# A helix-loop-helix minibinder against a CAP10 domain protein

The starting design was a 65-residue minibinder with two helices joined by an aspartate-rich loop, set against a glycosyl transferase CAP10 domain-containing protein from the PVC group.

Target sequence: MKQITNQRARKVLYYARGFSQQFLVPNAFYRSQLERKLARLGEYDRSEVERRVNYYNRLDADFQVSGDAALLKDIPFSSKTVYYYDLREILRHFPARAAVDYLFGDIYWIAERPSLVKSRPISEDNANSVVINMEKLRHFRPIRDELPYDEKIDKLVWRGAGWQEHRKEFLRRCCGHPLCDVGQVNTPEEGTPPEWNKPKMTVPEQLRYKFILSIEGNDVATNLKWISQSNSLCFMTKPKIESWFMEGCLVASKHYVEVRDDYADLGEKVEYYVRNPDEAKAIIKNSQDYYRSFCDPRLEELVSLLVVKKYLEKAGQY

Starting design: RRFESYEEFREKFMELFEEFFLKAYEVFDDNDDDGDDDDDDDDEEYKELNKIFIEFFEKGEKLFR

Modelled complex:
């Protein structure tokens, strides 16, 4: 399956699709498709699909939606346009007078009531935060990496916005480390060292490096998903926030190289994997396989529909 | 009735779509979605595309509803 990797084309086509579907395709068409799309479950391992659905939607008790819950026929347009279209694409399959609670944006807390969200804290008590696949344009960005690992540069790279204190702590420890090419790309805040700032780097430029760091922002790290599909080795602290990518299921030393929250072991681990390329490539292979499990759009739509179906059933609306 | 025919509807839709496409194309270069890891709310190119799209959406609401 061919993926578009030109980012301008991807963005324009995404919005063109959303606008076209909104104005050219009535909700009744989507409602007529629901039962056929749910029947796709027969094409997949039922227990694996149900495991994913129950991972995202952990609701086990009936509830009532809030008095402010949006009717599916009346989901208001939002300036968070990608969240709006990604959510709307799924919700319009369901009865027009059903209602949901949802939160757009970087949600790094557990919702106060059952709500559809992009992300949530990894926790045993996060059932109110029902994960749905939103902001796909930024987070499930396809990339093309044809440079073999062995031909890449023996350094770790990171470029990102250094707004959060934990990203500043990383920069403080690791900016200037001889095995690291790391920096922030935002306008520097008063009192921060000027040497933290470095030029932006494109994804292809970063893919020339053997090691790429992923650091959570307000919630999940955007770059984790494109690193995971690449020939480069992902370094990160243990994830604290999860999204559709099921970050809580990533296993240290299997899918990524785990570093301490204080980054004290970063240099030592970079040196280790420079010396141990076969171990690095084994982790890269596992990471690629993990990413690939999210790449069947028919399956991802089915799982999304089942997550919402379960939400509505627990709300007494389906 | 907003339009006299499907052909008139389609023509107005394509005019609006073309306007959006040309404006959006002007905002980005070939590396417009760089690899820098920032939060959703801090992506300036994303914010600019959003503004263009909201204008496009509002025009569509006026034409088609």
């Amino acid at each position: 399956m061919k993926q578009i990797t030109n980012q301008r084309a991807r963005k324009v086509l995404y919005y063109a699709r959303g606008f076209s579907q909104q104005f050219l395709v009535p909700n009744a068409f989507y409602r007529s498709q629901l039962e056929r799309k749910l029947a796709r479950l027969g094409e997949y391992d039922r227990s694996e699909v149900e495991r994913r659905v129950n991972y995202y939607n952990r609701l086990d008790a009936d509830f009532q939606v809030s008095g402010d819950a949006a009717l599916l026929k009346d989901i208001p347009f939002s300036s968070k346009t990608v969240y709006y279209y990604d959510l709307r694409e799924i919700l319009r399959h369901f009865p027009a007078r059903a209602a949901v609670d949802y939160l757009f944006g970087d949600i790094y807390w557990i919702a106060e009531r059952p709500s559809l969200v992009k992300s949530r804290p990894i926790s045993e008590d996060n059932a109110n935060s029902v994960v749905i696949n939103m902001e796909k344009l930024r987070h499930f960005r396809p990339i093309r990496d044809e440079l073999p690992y062995d031909e890449k540069i023996d350094k770790l790279v990171w470029r990102g916005a250094g707004w959060q204190e934990h990203r500043k702590e990383f920069l403080r420890r690791c900016c200037g480390h001889p095995l690291c090419d790391v920096g922030q790309v935002n306008t520097p805040e008063e009192g921060t060292p000027p040497e933290w700032n470095k030029p932006k780097m494109t994804v292809p430029e970063q893919l020339r490096y053997k090691f790429i760091l992923s650091i959570e922002g307000n919630d999940v790290a955007t770059n984790l998903k494109w690193i995971s599909q690449s020939n480069s080795l992902c370094f990160m602290t243990k994830p604290k926030i999860e999204s559709w990518f099921m970050e809580g299921c990533l296993v240290a030393s299997k899918h990524y190289v785990e570093v301490r929250d204080d980054y004290a072991d970063l240099g030592e681990k970079v040196e280790y994997y420079v010396r141990n390329p076969d171990e690095a490539k084994a982790i890269i292979k596992n990471s690629q396989d993990y990413y690939r499990s999210f790449c069947d759009p028919r399956l991802e739509e089915l799982v999304s529909l089942l997550v919402v179906k379960k939400y509505l059933e627990k709300a007494g609306q389906y | 009735r907003r339009f006299e025919s499907y052909e008139e509807f389609r023509e107005k839709f394509m005019e609006l779509f073309e306007e959006f496409f040309l404006k959006a194309y002007e905002v980005f270069d070939d590396n417009d979605d760089d690899g820098d890891d920032d939060d959703d709310d801090d992506d300036e190119e994303y914010k600019e595309l959003n503004k263009i799209f909201i204008e496009f959406f509002e025009k569509g609401e006026k034409l088609f509803r």

The binder's helices laid their aromatic side chains over a largely hydrophobic stretch of the target, from V12 to L24, and over nearby F77. Its loop reached among the target's basic residues, including K118, R138, R141 and R167.

All structures and binding outcomes here were computed, not measured. Each trial modified the best design so far, called the reference, and was compared with it.

## Trial 1: D36P

Binder D36, in the loop, lay against target V185 and K200 and hydrogen-bonded to the M201 backbone. Predicted affinity for the D36P variant stayed about the same. Proline kept the packing without the hydrogen bond, which suggested that the bond contributed little. The starting design remained the reference.

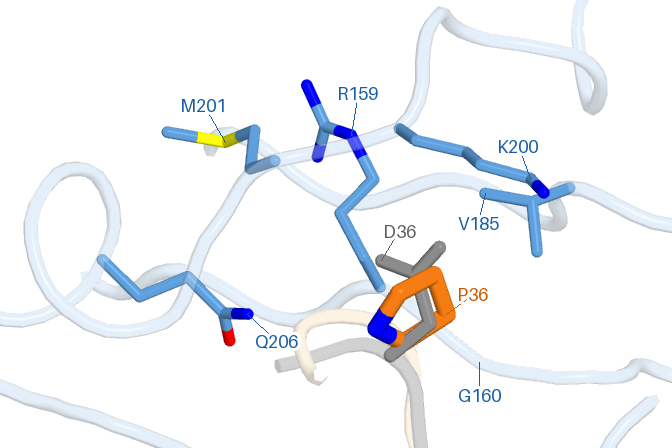
D36P near target V185, K200 and M201, with the old side chain gray, the new one orange and target residues blue. Throughout, dashed lines are the polar contacts of just the one model drawn; a bond that most other predictions lack is treated as absent in the text.

## Trial 2: F17L and F53H

Binder F17, in the first helix, touched target A16, while F53, in the second, sat among target Y15, F19, F77 and Y85. The variant was predicted to bind more tightly and became the reference.

L17 settled against target F19. H53 left F19 but kept its other neighbours, reached target T81 and hydrogen-bonded to Y85. A polar ring plausibly suited this hydroxyl-lined site, although the trial could not separate the two substitutions.

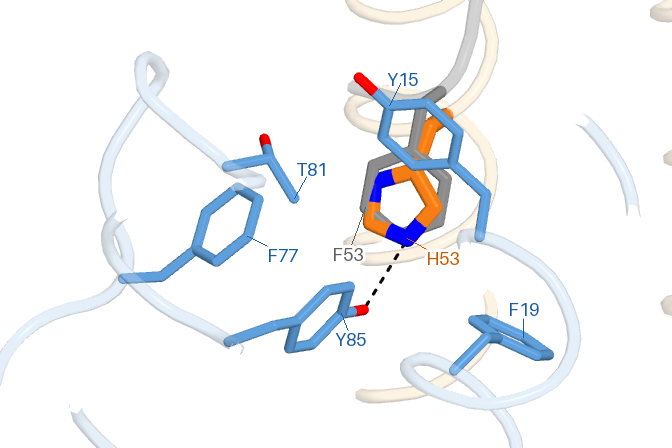
F53H among target Y15, F19, F77, T81 and Y85.

## Trial 3: L17F and D32G

Binder L17 rested on target F19, and loop residue D32 only grazed target R8. With both substitutions, the complex was expected to form about as readily, so neither was kept.

The restored phenylalanine touched target A16 and F19, and G32 brushed target K11. Unless the changes offset each other, position 17 accepted either hydrophobe, pointing to H53 as the likelier source of the earlier gain.

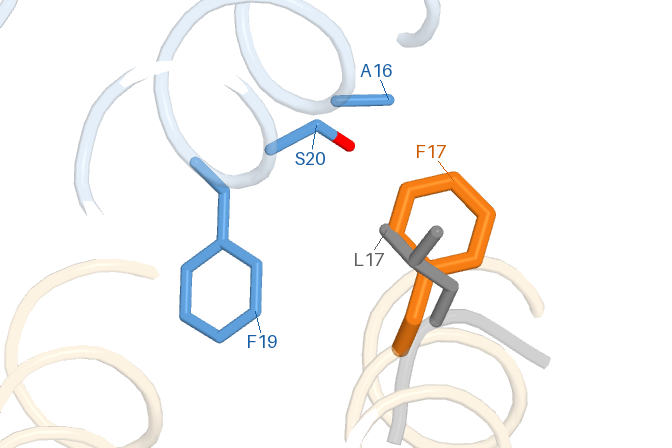
L17F beside target A16, F19 and S20.

## Trial 4: D39Y and E45D

In the reference, binder D39 made only glancing contact with target R138, T222 and N223, while E45 formed a salt bridge with target R8. The variant was modelled as an equally tight binder, or nearly so, and was set aside.

Y39 packed against target R159, G160, V185 and K200, whereas the shorter D45 found no steady partner. A gain and a loss may have cancelled, or neither mattered much.

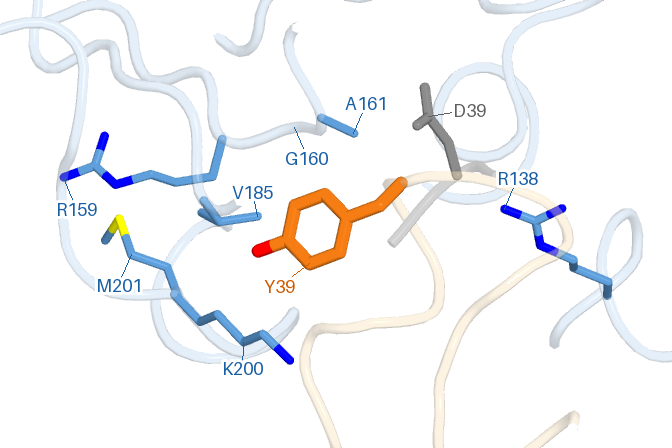
D39Y with target R138, R159, G160, V185 and K200.

## Trial 5: I54A and G60A

In the binder's second helix, I54 lay on target F77 and S79, and G60 scarcely reached target F19 and F23. Predicted affinity went up, and both substitutions were carried forward.

A54 still touched target F77, and the new methyl group of A60 packed against F19 and F23. Alanine also favors a helix more than glycine does. Filling a small gap while steadying the helix could explain the gain, but neither substitution was tested alone.

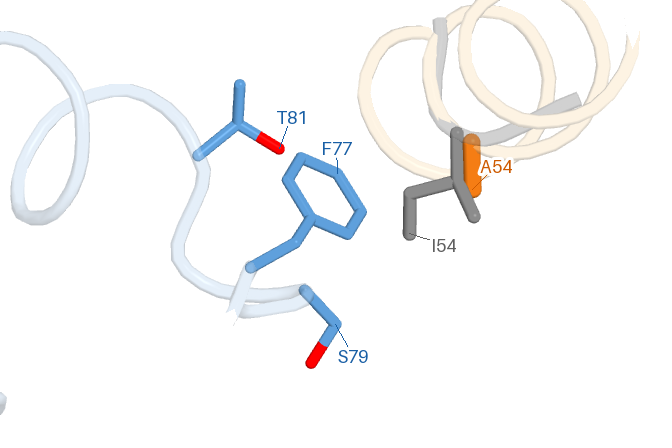
I54A next to target F77, S79 and T81.

## Trial 6: D37E and L49F

Binder D37 formed a salt bridge with target R167 and hydrogen-bonded to the N223 backbone, while L49 leaned on target Y15. The variant was predicted to bind about as tightly as the reference, which stayed in place.

E37 gave up those contacts for a backbone hydrogen bond to target R138, and F49 remained on Y15. The aspartate's network seemed more dispensable than it looked.

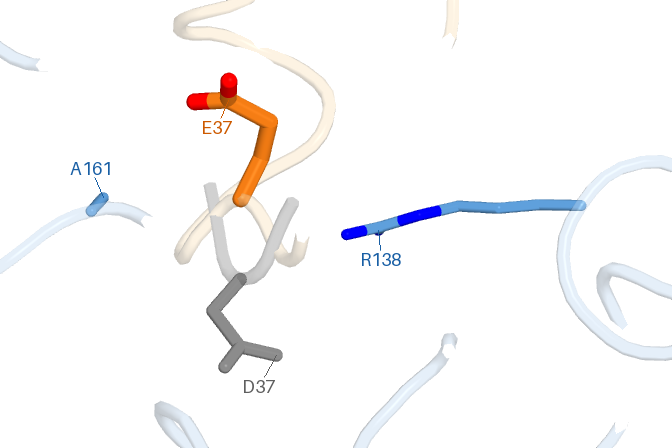
D37E near target R138 and A161, with the old binder laid onto the new pose.

## Trial 7: Y46F and A60I

Binder Y46 touched target K11, Y15 and L137, and A60 sat against target F19 and F23. With these substitutions, the complex was expected to form less readily, and the variant was dropped.

F46 moved to target V82, L137 and R138, while I60 kept only F23. Binder F13 also lost its packing on target F19, S20 and L24. The branched isoleucine may have crowded the helices, though the missing tyrosine hydroxyl could have contributed.

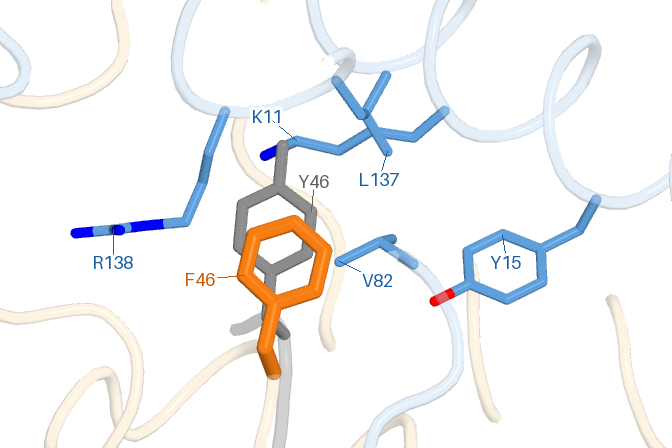
Y46F with target K11, Y15, V82, L137 and R138.

## Trial 8: D37G and D40K

Binder D37 engaged target R167 and N223. D40 formed salt bridges with target K118 and R138 and hydrogen bonds with Y83 and H139, despite lying near acidic D106 and E135. The variant was modelled as a looser binder and was not kept.

The pose shifted, G37 had no steady contact, and K40 just brushed target N218. Since position 37 had already tolerated losing its network, the likelier cause was placing lysine at a site flanked by positive charges.

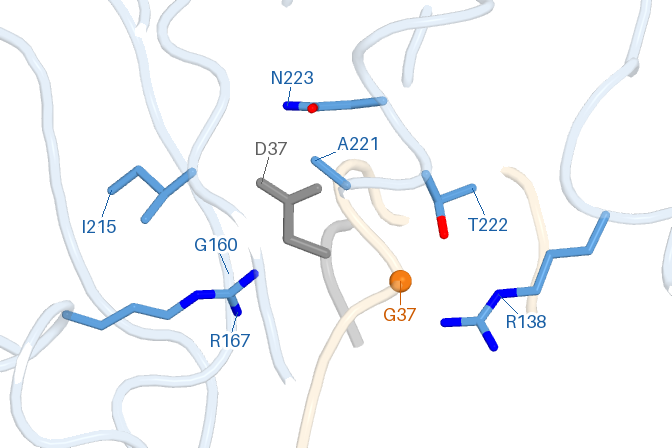
D37G near target R167, T222 and N223.

## Trial 9: D41Q and A60K

Binder D41 paired with target K80, and A60 packed against target F19 and F23. Predicted affinity fell sharply, leaving the reference unchanged.

Q41 had no lasting contact, and K60 touched only target F23. As with isoleucine at position 60, binder F13 came away from target F19, S20 and L24. That repetition suggested there was little room here, and a charge beside aromatic rings may have made matters worse. The lost salt bridge could also have counted.

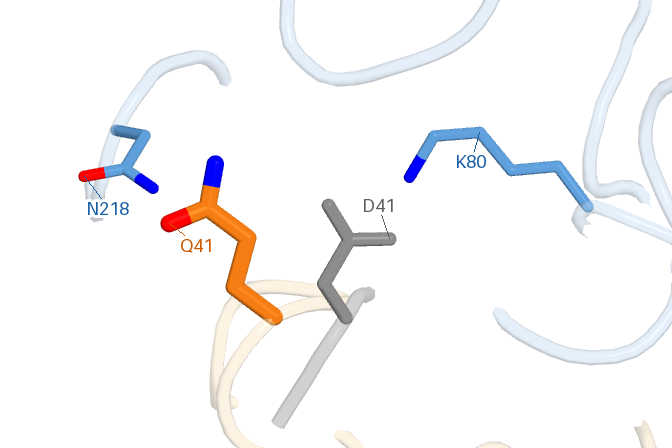
D41Q with target K80 and N218.

## Trial 10: N50V

Binder N50, in the second helix, hydrogen-bonded to target Y15, T81 and the S79 backbone. The N50V variant was predicted to bind far less tightly and was discarded.

Valine merely packed against target S79, and salt bridges from binder D40, D43 and E45 were lost too. Its side chain cannot hydrogen-bond, so it probably left the target's polar groups unsatisfied and removed an anchor for the helix.

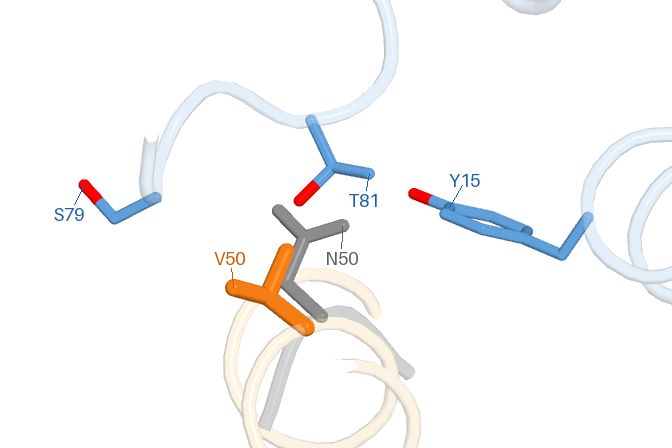
N50V facing target Y15, S79 and T81.

## Trial 11: F56Y

Binder F56, further along that helix, rested on target F19. With F56Y, the complex was expected to form more readily, and this became the reference.

Tyrosine made the same contact with no new hydrogen bond to the target, so the contacts did not explain the gain.

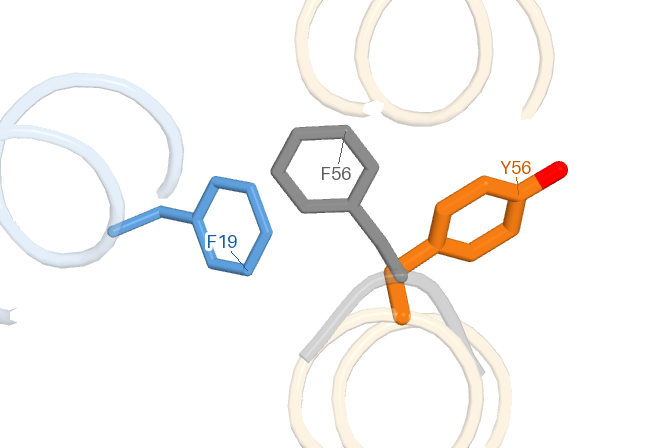
F56Y against target F19.

## Trial 12: D30E and D37S

Binder D30 formed a salt bridge with target R8. D37 paired with target R167 and hydrogen-bonded to the backbones of R159, A161, T222 and N223. The variant was modelled as about as tight a binder as the reference and was not adopted.

E30 preserved the salt bridge, while S37 retained only a backbone hydrogen bond to target R167. Again, position 37 appeared not to need its aspartate.

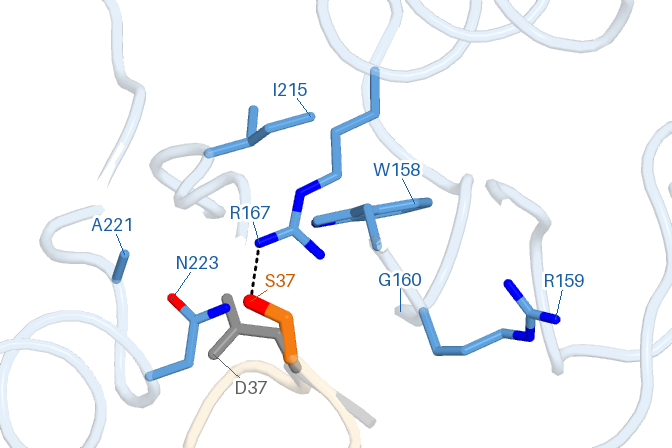
D37S near target R159, R167 and N223.

## Trial 13: F28L and F64M

Binder F28, at the start of the loop, packed against target R8, K11 and V12, and its backbone hydrogen-bonded to R8. F64, near the C-terminus, touched target F23. Predicted affinity rose, and both substitutions entered the reference.

L28 kept all but the V12 contact, and M64 stayed on F23. Binder Y25 now reached target V12, F9 reached target F23, and Y6 hydrogen-bonded to the target L24 backbone. Slimmer side chains may have let the first helix settle closer, though their separate roles were unresolved.

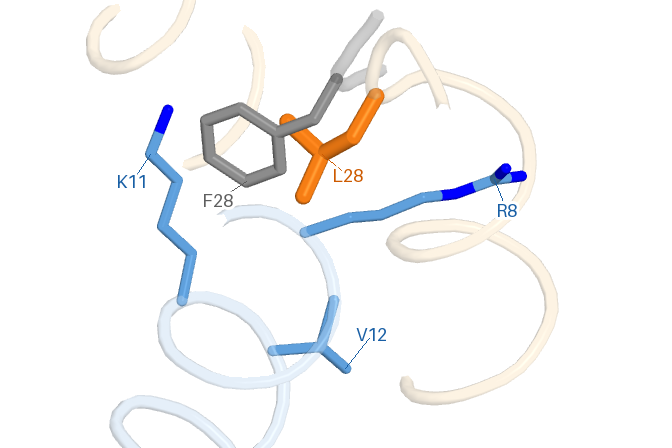
F28L beside target R8, K11 and V12.

## Trial 14: D36P and N50D

Binder D36 lay on target V185 and K200, and N50 hydrogen-bonded to target Y15, T81 and the S79 backbone. The variant was predicted to bind about as tightly, and the reference stood.

P36 kept the packing. D50 lost the backbone bond but held those to target Y15 and T81. Set beside the valine result, this suggested that position 50 chiefly needed to accept hydrogen bonds from those hydroxyls.

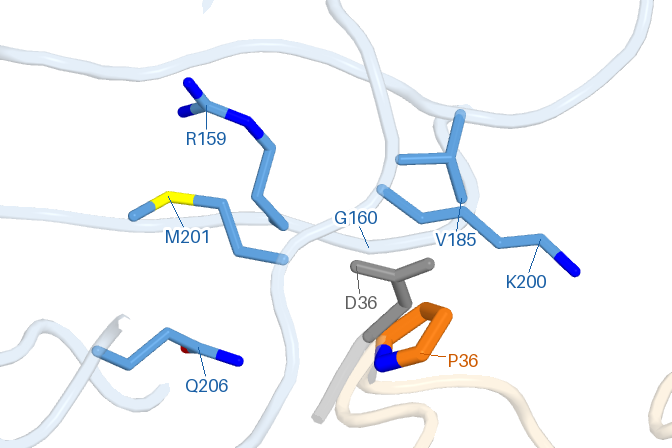
D36P with target V185, K200 and M201.

## Trial 15: D29N and D36P

Binder D29 hardly touched target R8, while D36 packed against target V185 and K200. The complex was expected to form about as readily with both substitutions, and neither was retained.

N29 remained marginal, and P36 lay on target G160 and V185. Neighbouring loop contacts rearranged, suggesting that this stretch could sit in several comparable ways.

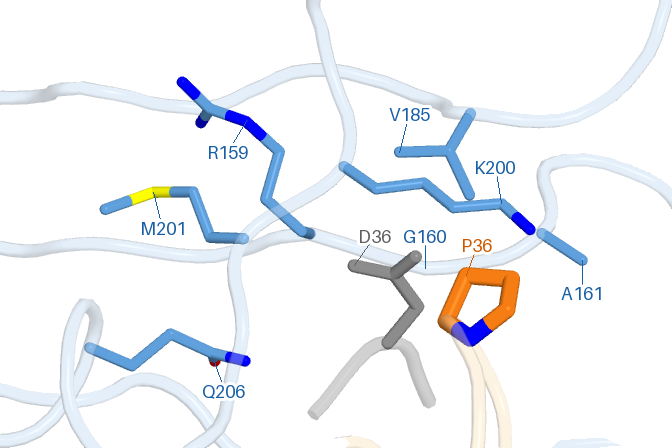
D36P near target G160, V185 and K200.

## Trial 16: D37G and N50D

Binder D37 held its network around target R167 and N223, and N50 bonded to target Y15, S79 and T81. The variant was modelled as roughly as tight a binder as the reference and did not replace it.

G37 made only faint contact, but binder D38 picked up a salt bridge to target R167, perhaps compensating. D50 again bonded to target Y15 and T81. Tolerance of glycine here further implicated D40K in trial 8, although the references differed.

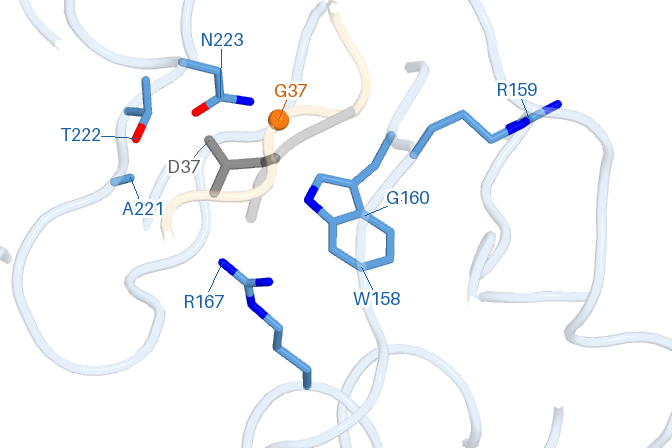
D37G with target R159, R167, T222 and N223.

## The final design

The best design came from trial 13 and carried F17L, F28L, F53H, I54A, F56Y, G60A and F64M. It was predicted to bind far better than the start, with a confidently modelled interface.

Final design: RRFESYEEFREKFMELLEEFFLKAYEVLDDNDDDGDDDDDDDDEEYKELNKIHAEYFEKAEKLMR

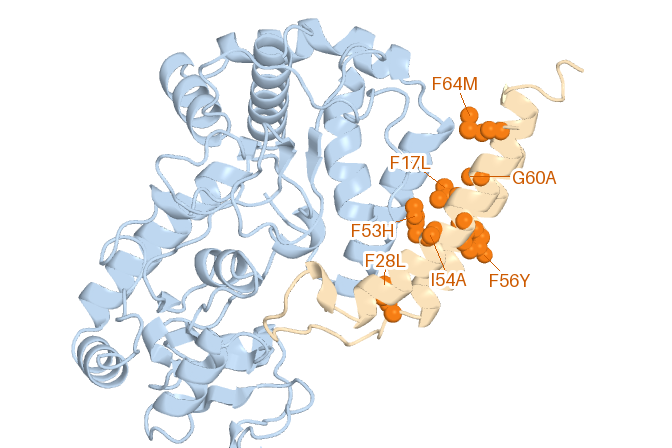
The final complex, with the target pale blue, the binder pale orange and side chains that differ from the start as orange spheres.

## What this target wants

The predictions favored hydrophobic cover over target V12, Y15, F19, F23, L24 and F77, supplied by binder residues such as F9, F13, L17, Y25 and F57. Tyrosine beat phenylalanine at binder position 56. Alanines at 54 and 60, and leucine at 28 with methionine at 64, were favored as pairs.

Within that surface, the clearest preference was for a hydrogen-bonding side chain, asparagine or aspartate, at binder position 50, facing target Y15 and T81. Histidine at 53, bonded to target Y85, probably helped too. In the loop, the predictions supported keeping binder D40 against target K118 and R138, and less certainly D41 against target K80, while positions 36 and 37 were permissive.

They argued against valine at binder position 50 and, on evidence from paired substitutions, against a positive charge at 40 or a bulky side chain at 60.